Scientist: The target is a flagellar protein from Paenibacillus, with this sequence: MSVQSLVNLLEQLDVAHKYMLDLAILKKKAVMDNNVDSLIRLMNQETKGMKQIELLEQQRVSEAQQFLQACGIKSQLNLTLTEISRLVFDIEDKQKLLQIQKQLSETMTQLKEANDLNQKLMEQSLSFIDYSLEVMVGRPNQEATYQHPSERNSGLGSRAGIFDSRA

The starting design is an 86-residue minibinder: MSSSEAKKKLKKYLEELLELLEEFQELLAESKKEKKDDDEDFKEDYKQFPRMSKLFIKIMIVNALVFKEFLKAFSEQQDASSDSDN

Structure prediction before any mutation:
Amino acid sequence: MSVQSLVNLLEQLDVAHKYMLDLAILKKKAVMDNNVDSLIRLMNQETKGMKQIELLEQQRVSEAQQFLQACGIKSQLNLTLTEISRLVFDIEDKQKLLQIQKQLSETMTQLKEANDLNQKLMEQSLSFIDYSLEVMVGRPNQEATYQHPSERNSGLGSRAGIFDSRA
Amino acid sequence: MSSSEAKKKLKKYLEELLELLEEFQELLAESKKEKKDDDEDFKEDYKQFPRMSKLFIKIMIVNALVFKEFLKAFSEQQDASSDSDN
Repeated sequence: MSVQSLVNLLEQLDVAHKYMLDLAILKKKAVMDNNVDSLIRLMNQETKGMKQIELLEQQRVSEAQQFLQACGIKSQLNLTLTEISRLVFDIEDKQKLLQIQKQLSETMTQLKEANDLNQKLMEQSLSFIDYSLEVMVGRPNQEATYQHPSERNSGLGSRAGIFDSRA
Repeated sequence: MSSSEAKKKLKKYLEELLELLEEFQELLAESKKEKKDDDEDFKEDYKQFPRMSKLFIKIMIVNALVFKEFLKAFSEQQDASSDSDN
């Protein structure tokens, strides 16, 4: 197979990751708004996008192995795209491969940053739920982990207050 | 009818909510441990984020049910009081 086939797969991977990045940006708003219907829809779209990425990655590994075999290299190791680029002698093909590698790497970094932010926003939203439970049911003040392993790990014991005294 | 049924549902949903919050913390700890071992393992992030999103959705739904049943239990106590107004 040709270098152009590998470049084409990497371009498809970049498009698929950009789609996931678009979904991550929409998910940020849905998390901040507590919009469950949007989150469900976005999760379904993410699942489909991840399946597409997995399929493209399998094809990319296969194409890279075929390229190495055509170069006379038996390899059981997955060479990096940088290492594969050193086996490409045509300057235009090498530049295309390195350019799309760089673009895909940048897209994947942006996607990781967006997902990390969404994880932090989910954590913050769940901390608010914990606080709301404390207000509603009278959980103990946390005093910054003043102790604790020793205790019950039970918010449940603290919640007994809602059932007995809040009347 | 009935403060008793609302309190029973409230207890059930509170227990479920606490279990889900614990599950989320465990999943979060798992995700952070894997990142530390493998900064460039983007594939693991893709597996973990859908699991986190699904669990987050469950937590949001159960939290809304907790709040709904709490308001019912409080409202029925007020209705019992105002019943003596009639």

Where do they meet?

Colleague: Two binder helices lie against a mostly helical surface. Helix 1 follows the target from Lys112 to Leu133. Helix 2 shares that stretch and also reaches the target's Val31, Leu39, Met43 and Met50. The structures and outcomes are all computer predictions, based on a model's assessment of the interface rather than on measurement.

Scientist: Let's compare each variant with the parent sequence, meaning the best binder so far. What does Lys7Arg/Gln77Glu do?

Colleague: Lys7 in helix 1 and Gln77 in helix 2 make no lasting contact with the target. The calculation is indifferent to the pair. Neither replacement engages the target either, which probably explains it.

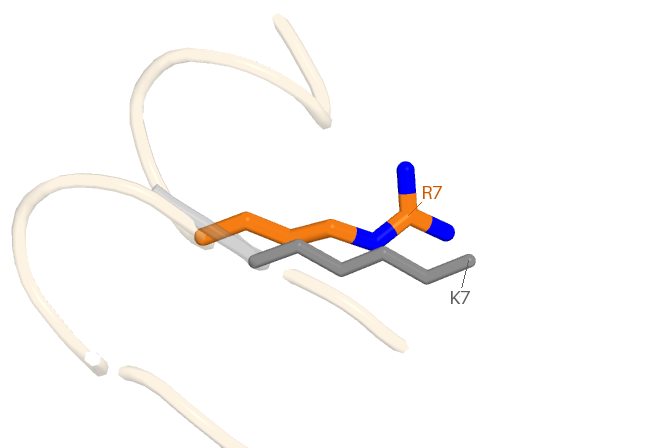
Lys7Arg is shown with the old side chain gray and the new one orange; target residues, blue in other close-ups, are too distant to draw. Only one of the repeated predictions is pictured each time, with dashes for its possible hydrogen bonds; the text goes by what most predictions agree on, which may be fewer bonds.

Scientist: What about Glu15Arg/Phe24Leu?

Colleague: Both are in helix 1, where Glu15 is off the interface and Phe24 rests against the target's Met122 and Leu126. This variant is strongly disfavored by the calculation, and has no reliable placement on the target. Leucine may fit that patch poorly, though the charge reversal at 15 could also matter.

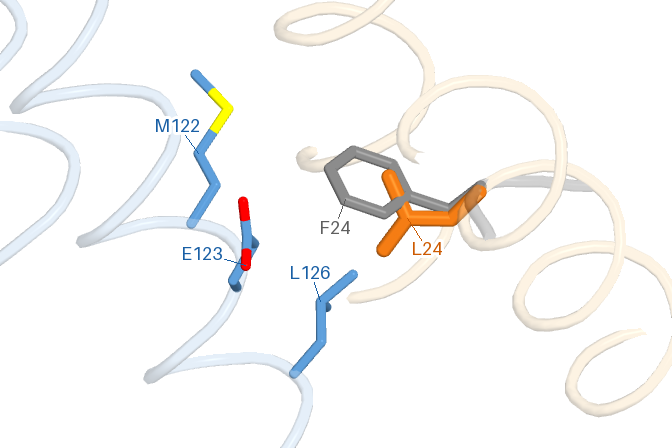
Phe24Leu is overlaid on the parent pose beside target Met122, Glu123 and Leu126.

Scientist: And Lys32Asn/Ile59Met?

Colleague: Lys32 in helix 1 grazes the target's Gln119 and Glu123, while Ile59 in helix 2 meets its Leu126. The calculation weighs heavily against the pair. The pose is too uncertain to interpret, but flexible methionine might be a poor substitute for compact, branched isoleucine.

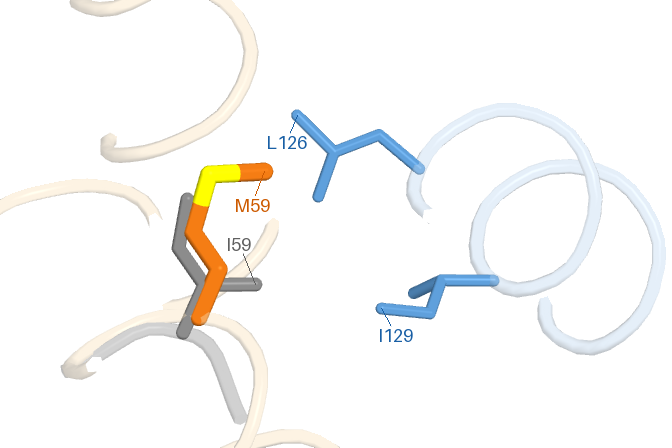
Ile59Met appears with target Leu126 and Ile129.

Scientist: How does Phe24Met/Leu28Met fare?

Colleague: Phe24 covers target Met122 and Leu126, and Leu28, a turn along, lies against target Gln119 and Glu123. The result is about level with the parent sequence. The binder shifts, with Met24 keeping Leu126, Met28 keeping Glu123, and binder Leu21 leaving Leu126. Evidently position 24 can do without an aromatic ring.

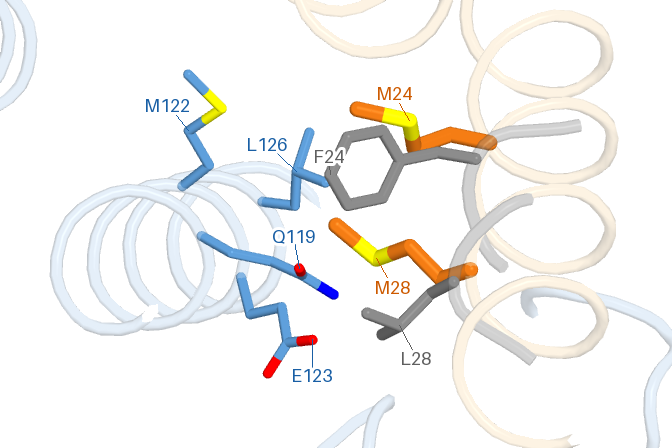
Phe24Met/Leu28Met is shown with target Gln119, Met122, Glu123 and Leu126.

Scientist: Suppose two rings gain hydroxyls, in Phe24Tyr/Phe49Tyr.

Colleague: Phe24 has those same partners, and Phe49 in helix 2 leans on target Asn115. The calculation has no real preference. Tyr24 retains target Leu126, while Tyr49 keeps Asn115 and hydrogen-bonds to target Asp116. A shift also settles binder Leu14 and Leu18 against target Leu133, but these additions bring no clear predicted gain.

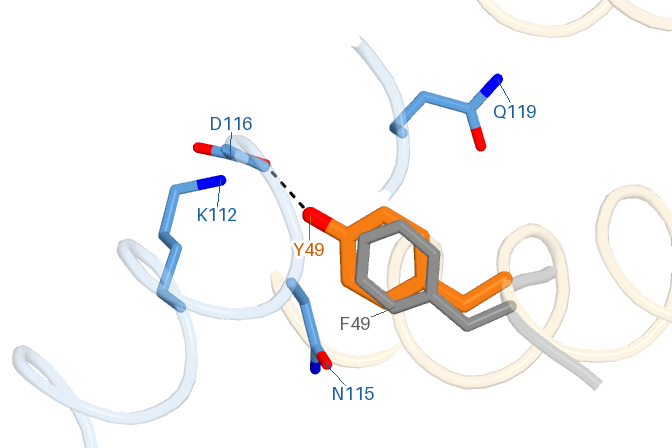
Phe49Tyr is drawn among target Lys112, Asn115, Asp116 and Gln119.

Scientist: What happens with Lys11Arg/Phe42Lys?

Colleague: Lys11 in helix 1 has no regular partner, whereas Phe42 in helix 2 nestles against the target's His17, Met108 and Leu111. The variant is sharply disfavored, and no dependable pose emerges. Putting a charge into that largely nonpolar patch is the likelier cause, since burying it means stripping away its water.

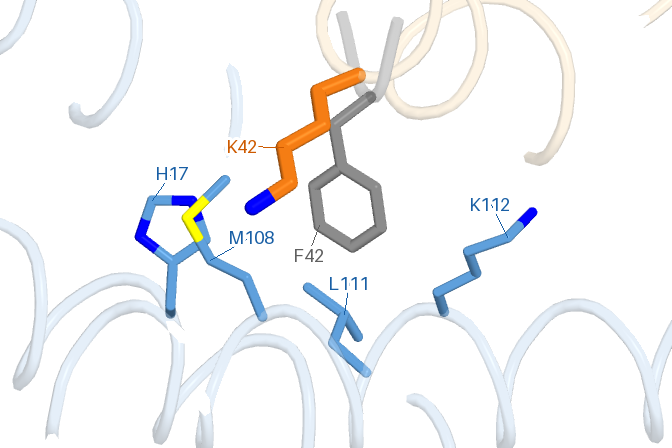
Phe42Lys is overlaid on the parent pose near target His17, Met108, Leu111 and Lys112.

Scientist: And Leu21Met/Ile59Phe?

Colleague: Leu21 and Ile59 converge on target Leu126 from different helices. The calculation strongly disfavors this pair and cannot place the binder with confidence. Both variants replacing Ile59 fare badly, suggesting that its shape matters beyond simple hydrophobicity, although each carries another substitution.

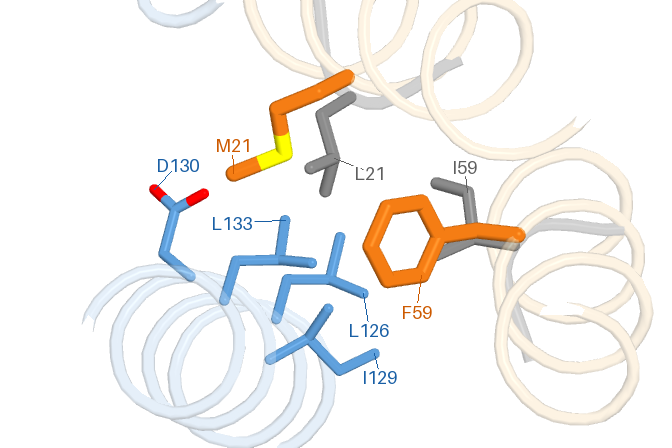
Leu21Met/Ile59Phe is overlaid on the parent pose with target Leu126, Ile129, Asp130 and Leu133.

Scientist: What of Met52Phe/Phe56Ala?

Colleague: In helix 2, Met52 touches target Gln119, and Phe56 sits among the target's Val31, Leu39, Met122, Ser125 and Leu126. This is heavily disfavored, leaving no trustworthy pose. Alanine probably leaves a hollow where the ring bridges separate stretches of the target, though added bulk at 52 may contribute.

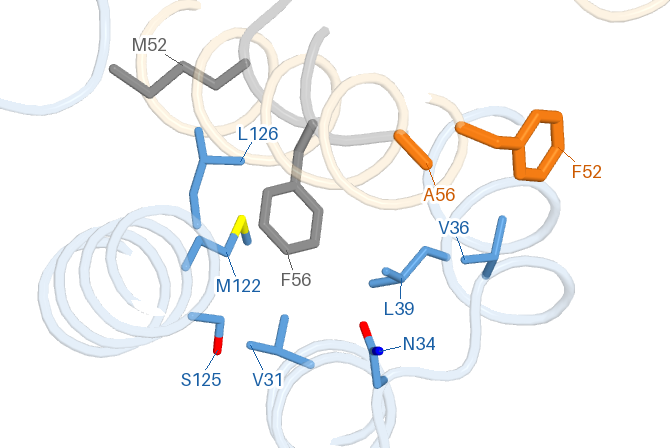
Met52Phe/Phe56Ala appears with target residues including Val31, Leu39, Met122 and Leu126.

Scientist: How about Leu14Ile/Lys43Leu?

Colleague: Leu14 in helix 1 only brushes target Leu133 and Val137, and Lys43 in helix 2 has no persistent contact. The pair is favored by the calculation and becomes part of the parent sequence. Ile14 now rests on Leu133, and Leu43 lies against target Glu54. Closer packing at two distant spots may explain the gain, but neither substitution can be credited alone.

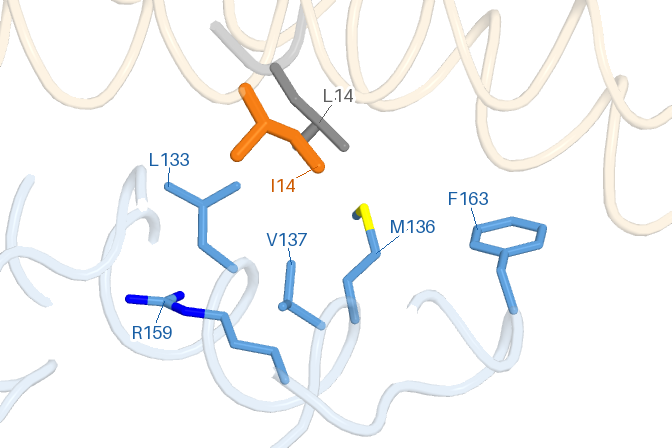
Leu14Ile is shown near target Leu133, Met136 and Val137.

Scientist: From that new parent sequence, what does Phe49Asn/Ile57Val do?

Colleague: Phe49 meets target Asn115, and Ile57, also in helix 2, contacts target Leu39, Ile40 and Met43. The calculation disfavors the variant. The binder adopts another pose, with Asn49 disengaged and Val57 against target Met122, Leu126 and Ile129. Losing nonpolar surface plausibly undermines the original arrangement.

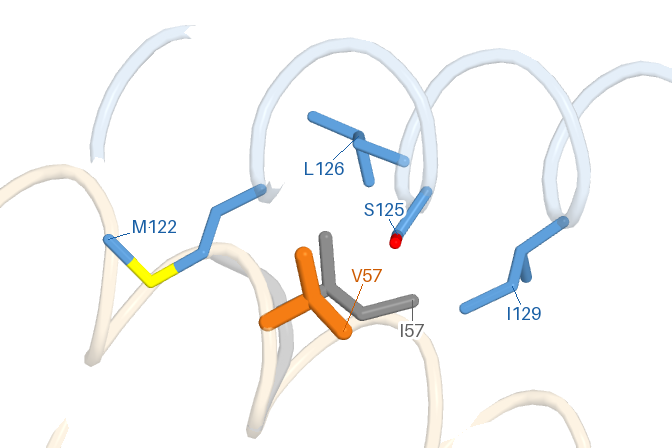
Ile57Val is shown by target Met122, Ser125, Leu126 and Ile129, with the parent overlaid on the variant's pose.

Scientist: And Phe70Leu/Gln77Asp?

Colleague: Far along helix 2, Phe70 touches target Met136, while Gln77 is free of the target. The prediction hardly moves. Leu70 still reaches Met136, so a smaller hydrophobic residue seems sufficient. Elsewhere, binder Leu21 gains target Asp130, and binder Tyr46 loses target His17 and Leu111.

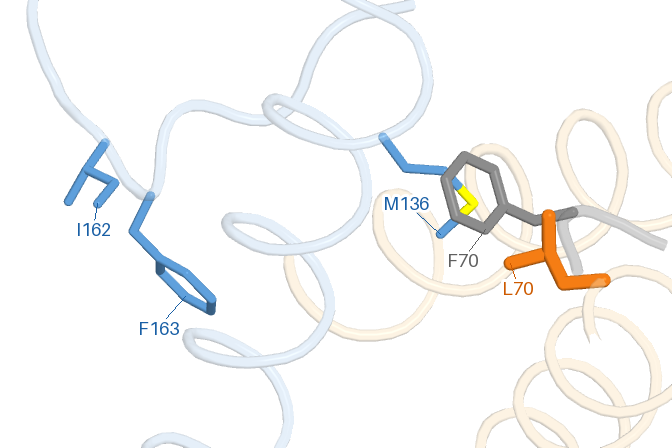
Phe70Leu appears beside target Met136, Ile162 and Phe163.

Scientist: What comes of Lys54Val/Phe56Tyr?

Colleague: Lys54 in helix 2 lies against target Met43, and Phe56 occupies the pocket around target Leu39 and Met122. The variant is neither favored nor disfavored. Despite a shift in pose, Val54 keeps Met43, and Tyr56 retains the pocket contacts while hydrogen-bonding to target Ser125. The new bond may merely repay the cost of removing the hydroxyl from water.

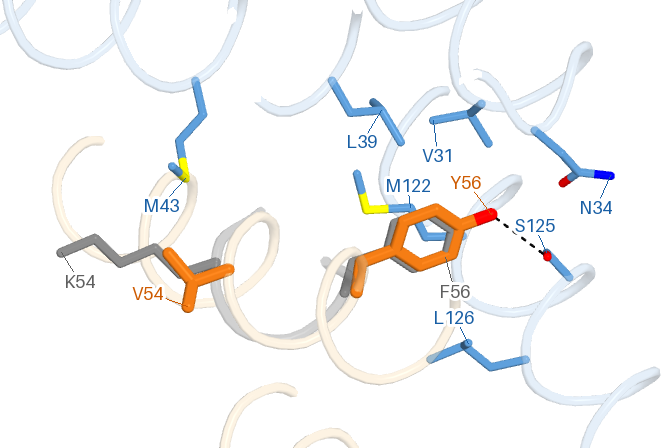
Lys54Val/Phe56Tyr is drawn with target residues including Leu39, Met43, Met122 and Ser125.

Scientist: How does Glu15Asp/Phe49Asn compare?

Colleague: Glu15 has no stable partner, and Phe49 rests on target Asn115. This one is disfavored by the calculation. The binder sits differently, and neither new residue holds a contact. Because the change at 15 is conservative and outside the interface, suspicion falls on losing the ring at 49.

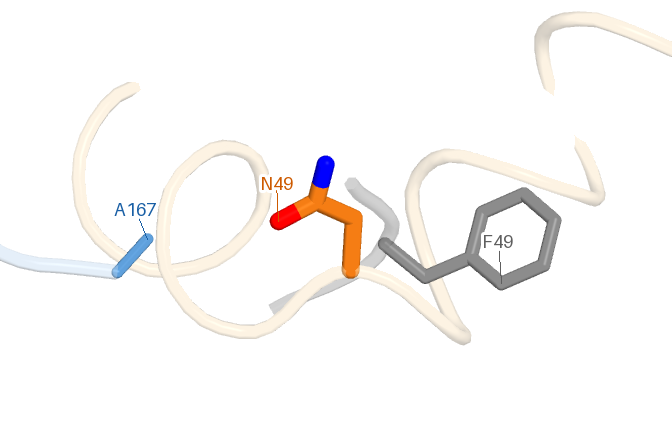
Phe49Asn is shown near target Ala167, with the parent overlaid on the variant's pose.

Scientist: And Leu18Ile/Val66Ile?

Colleague: Leu18 in helix 1 contacts target Leu133, and Val66 in helix 2 contacts target Met136. It comes out essentially even. Each isoleucine keeps the same partner, suggesting that these spots accept modest changes in hydrophobic shape.

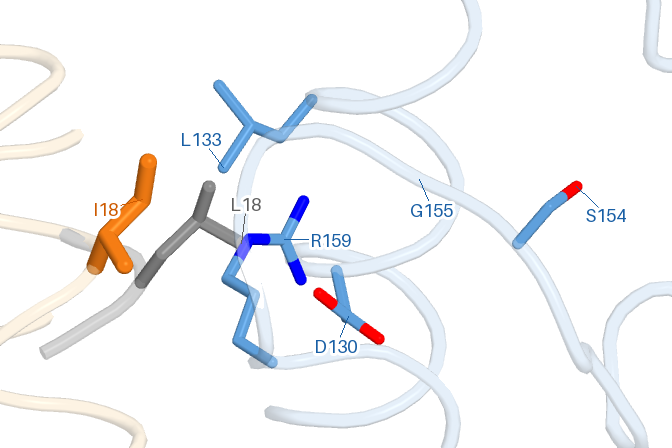
Leu18Ile appears with target residues including Asp130 and Leu133.

Scientist: What about combining Phe49Asn/Phe56Tyr?

Colleague: Phe49 starts against target Asn115, and Phe56 in its pocket by target Met122. The calculation comes down hard against the combination, with no credible pose. Tyr56 is tolerated alongside Val54, whereas every variant with Asn49 loses ground, so asparagine is the likelier liability. The contacts don't explain why this loss is larger.

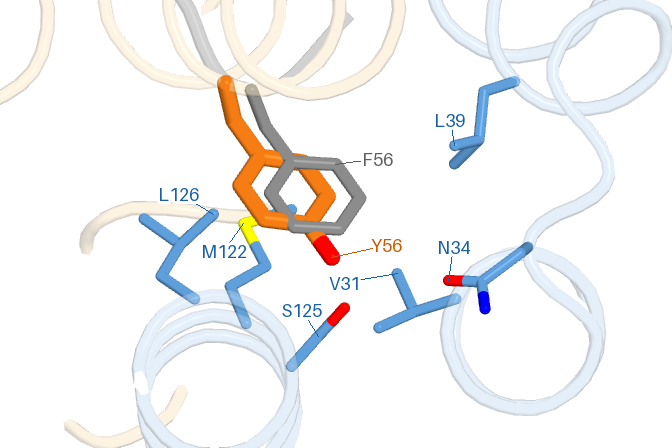
Phe56Tyr is overlaid on the parent pose among target Val31, Leu39, Met122, Ser125 and Leu126.

Scientist: What does Phe42Leu/Pro50Trp do?

Colleague: In this parent sequence, Phe42 touches target His17 and Met108, and binder Pro50, within helix 2, touches the target's Met50. The calculation favors the pair, and both are carried forward. Leu42 keeps Met108. Trp50 spreads over target Met43 and Met50, with hydrogen bonding to target Thr47 and the Met43 backbone. Binder Phe49 also gains target Asn118, Gln119 and Met122. The broad indole probably covers this surface better, and removing proline may relax the helix, but the contribution of Leu42 cannot be separated.

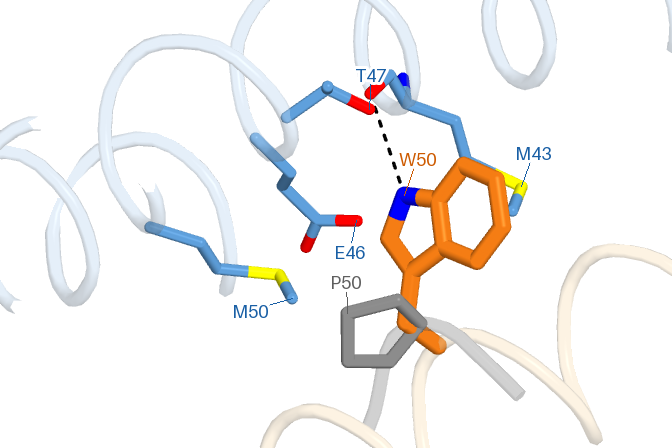
Pro50Trp is shown with target Met43, Glu46, Thr47 and Met50.

Scientist: On that background, what about Tyr46Ala/Ser53Ala?

Colleague: Both are in helix 2. Tyr46 contacts target Leu111, while Ser53 hydrogen-bonds to target Lys27 and touches target Met43. The variant is strongly disfavored. Ala46 only skims the target's Met50, Ala53 meets its Met43 and Met122, and binder Met60 loses target Val36. The missing ring, the missing hydrogen bond or both could be responsible.

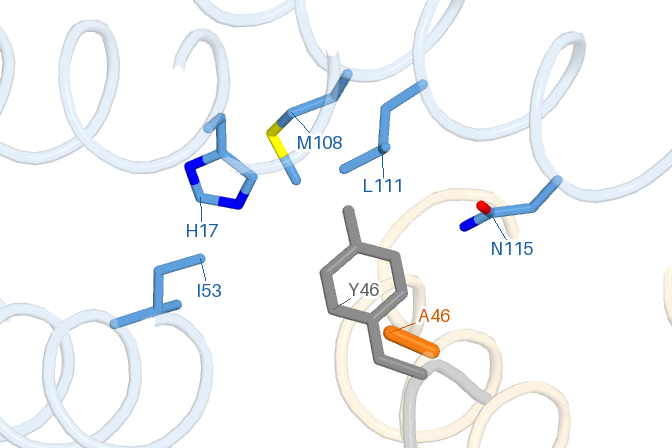
Tyr46Ala appears among target His17, Ile53, Met108, Leu111 and Asn115.

Scientist: And Leu17Ala/Ala29Lys?

Colleague: In helix 1, Leu17 lies against target Ile129 and Leu133, and Ala29 is off the interface. The calculation finds little difference, so the parent sequence stays. Ala17 scarcely reaches Leu133, and Lys29 finds no partner. Rearranged packing may compensate: binder Met60 leaves Ile129, but binder Leu43, Ile59 and Val66 pick up target Met50, Ile129 and Leu133, respectively.

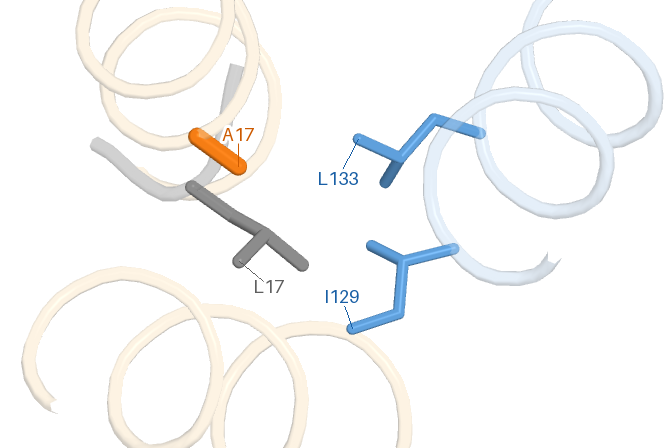
Leu17Ala is drawn beside target Ile129 and Leu133.

Scientist: Which design is best overall?

Colleague: The one carrying Leu14Ile/Phe42Leu/Lys43Leu/Pro50Trp, which is strongly favored over the start and has a confidently predicted interface: MSSSEAKKKLKKYIEELLELLEEFQELLAESKKEKKDDDEDLLEDYKQFWRMSKLFIKIMIVNALVFKEFLKAFSEQQDASSDSDN

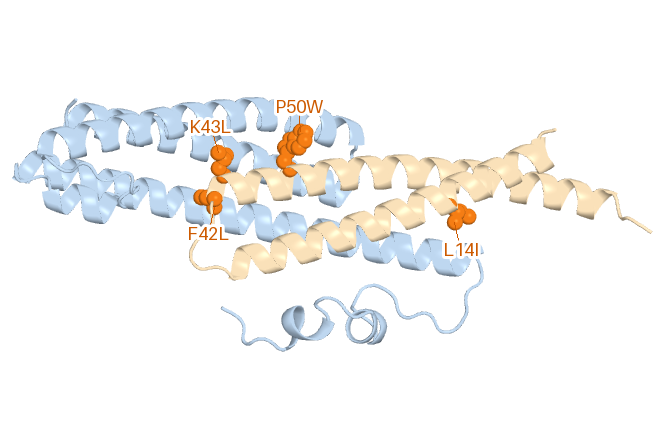
The final complex has the target in pale blue and the binder in pale orange, with side chains that differ from the start as orange spheres.

Scientist: So what does this target want from a binder?

Colleague: The predictions favor a largely hydrophobic face centered on helix 2, though paired substitutions make conclusions about single positions tentative. They favor phenylalanine or tyrosine at binder position 56, between target Leu39 and Met122, and at 49, by target Asn115. They also favor Trp50 over the target's Met43 and Met50, paired with Leu42, and Ile14 paired with Leu43. Binder Tyr46 and Ser53 are worth keeping together, against target Leu111 and Lys27, as is Ile59 against target Leu126.

There is more freedom at binder positions 17, 18, 66 and 70, where other nonpolar side chains are tolerated, and position 24 accepts methionine or tyrosine. Extra hydrogen bonds from tyrosine at 49 or 56 bring no evident predicted advantage. The predictions argue against asparagine at 49 and, less certainly, against alanine at 56, lysine at 42, leucine at 24, methionine or phenylalanine at 59, and trimming both 46 and 53 to alanine.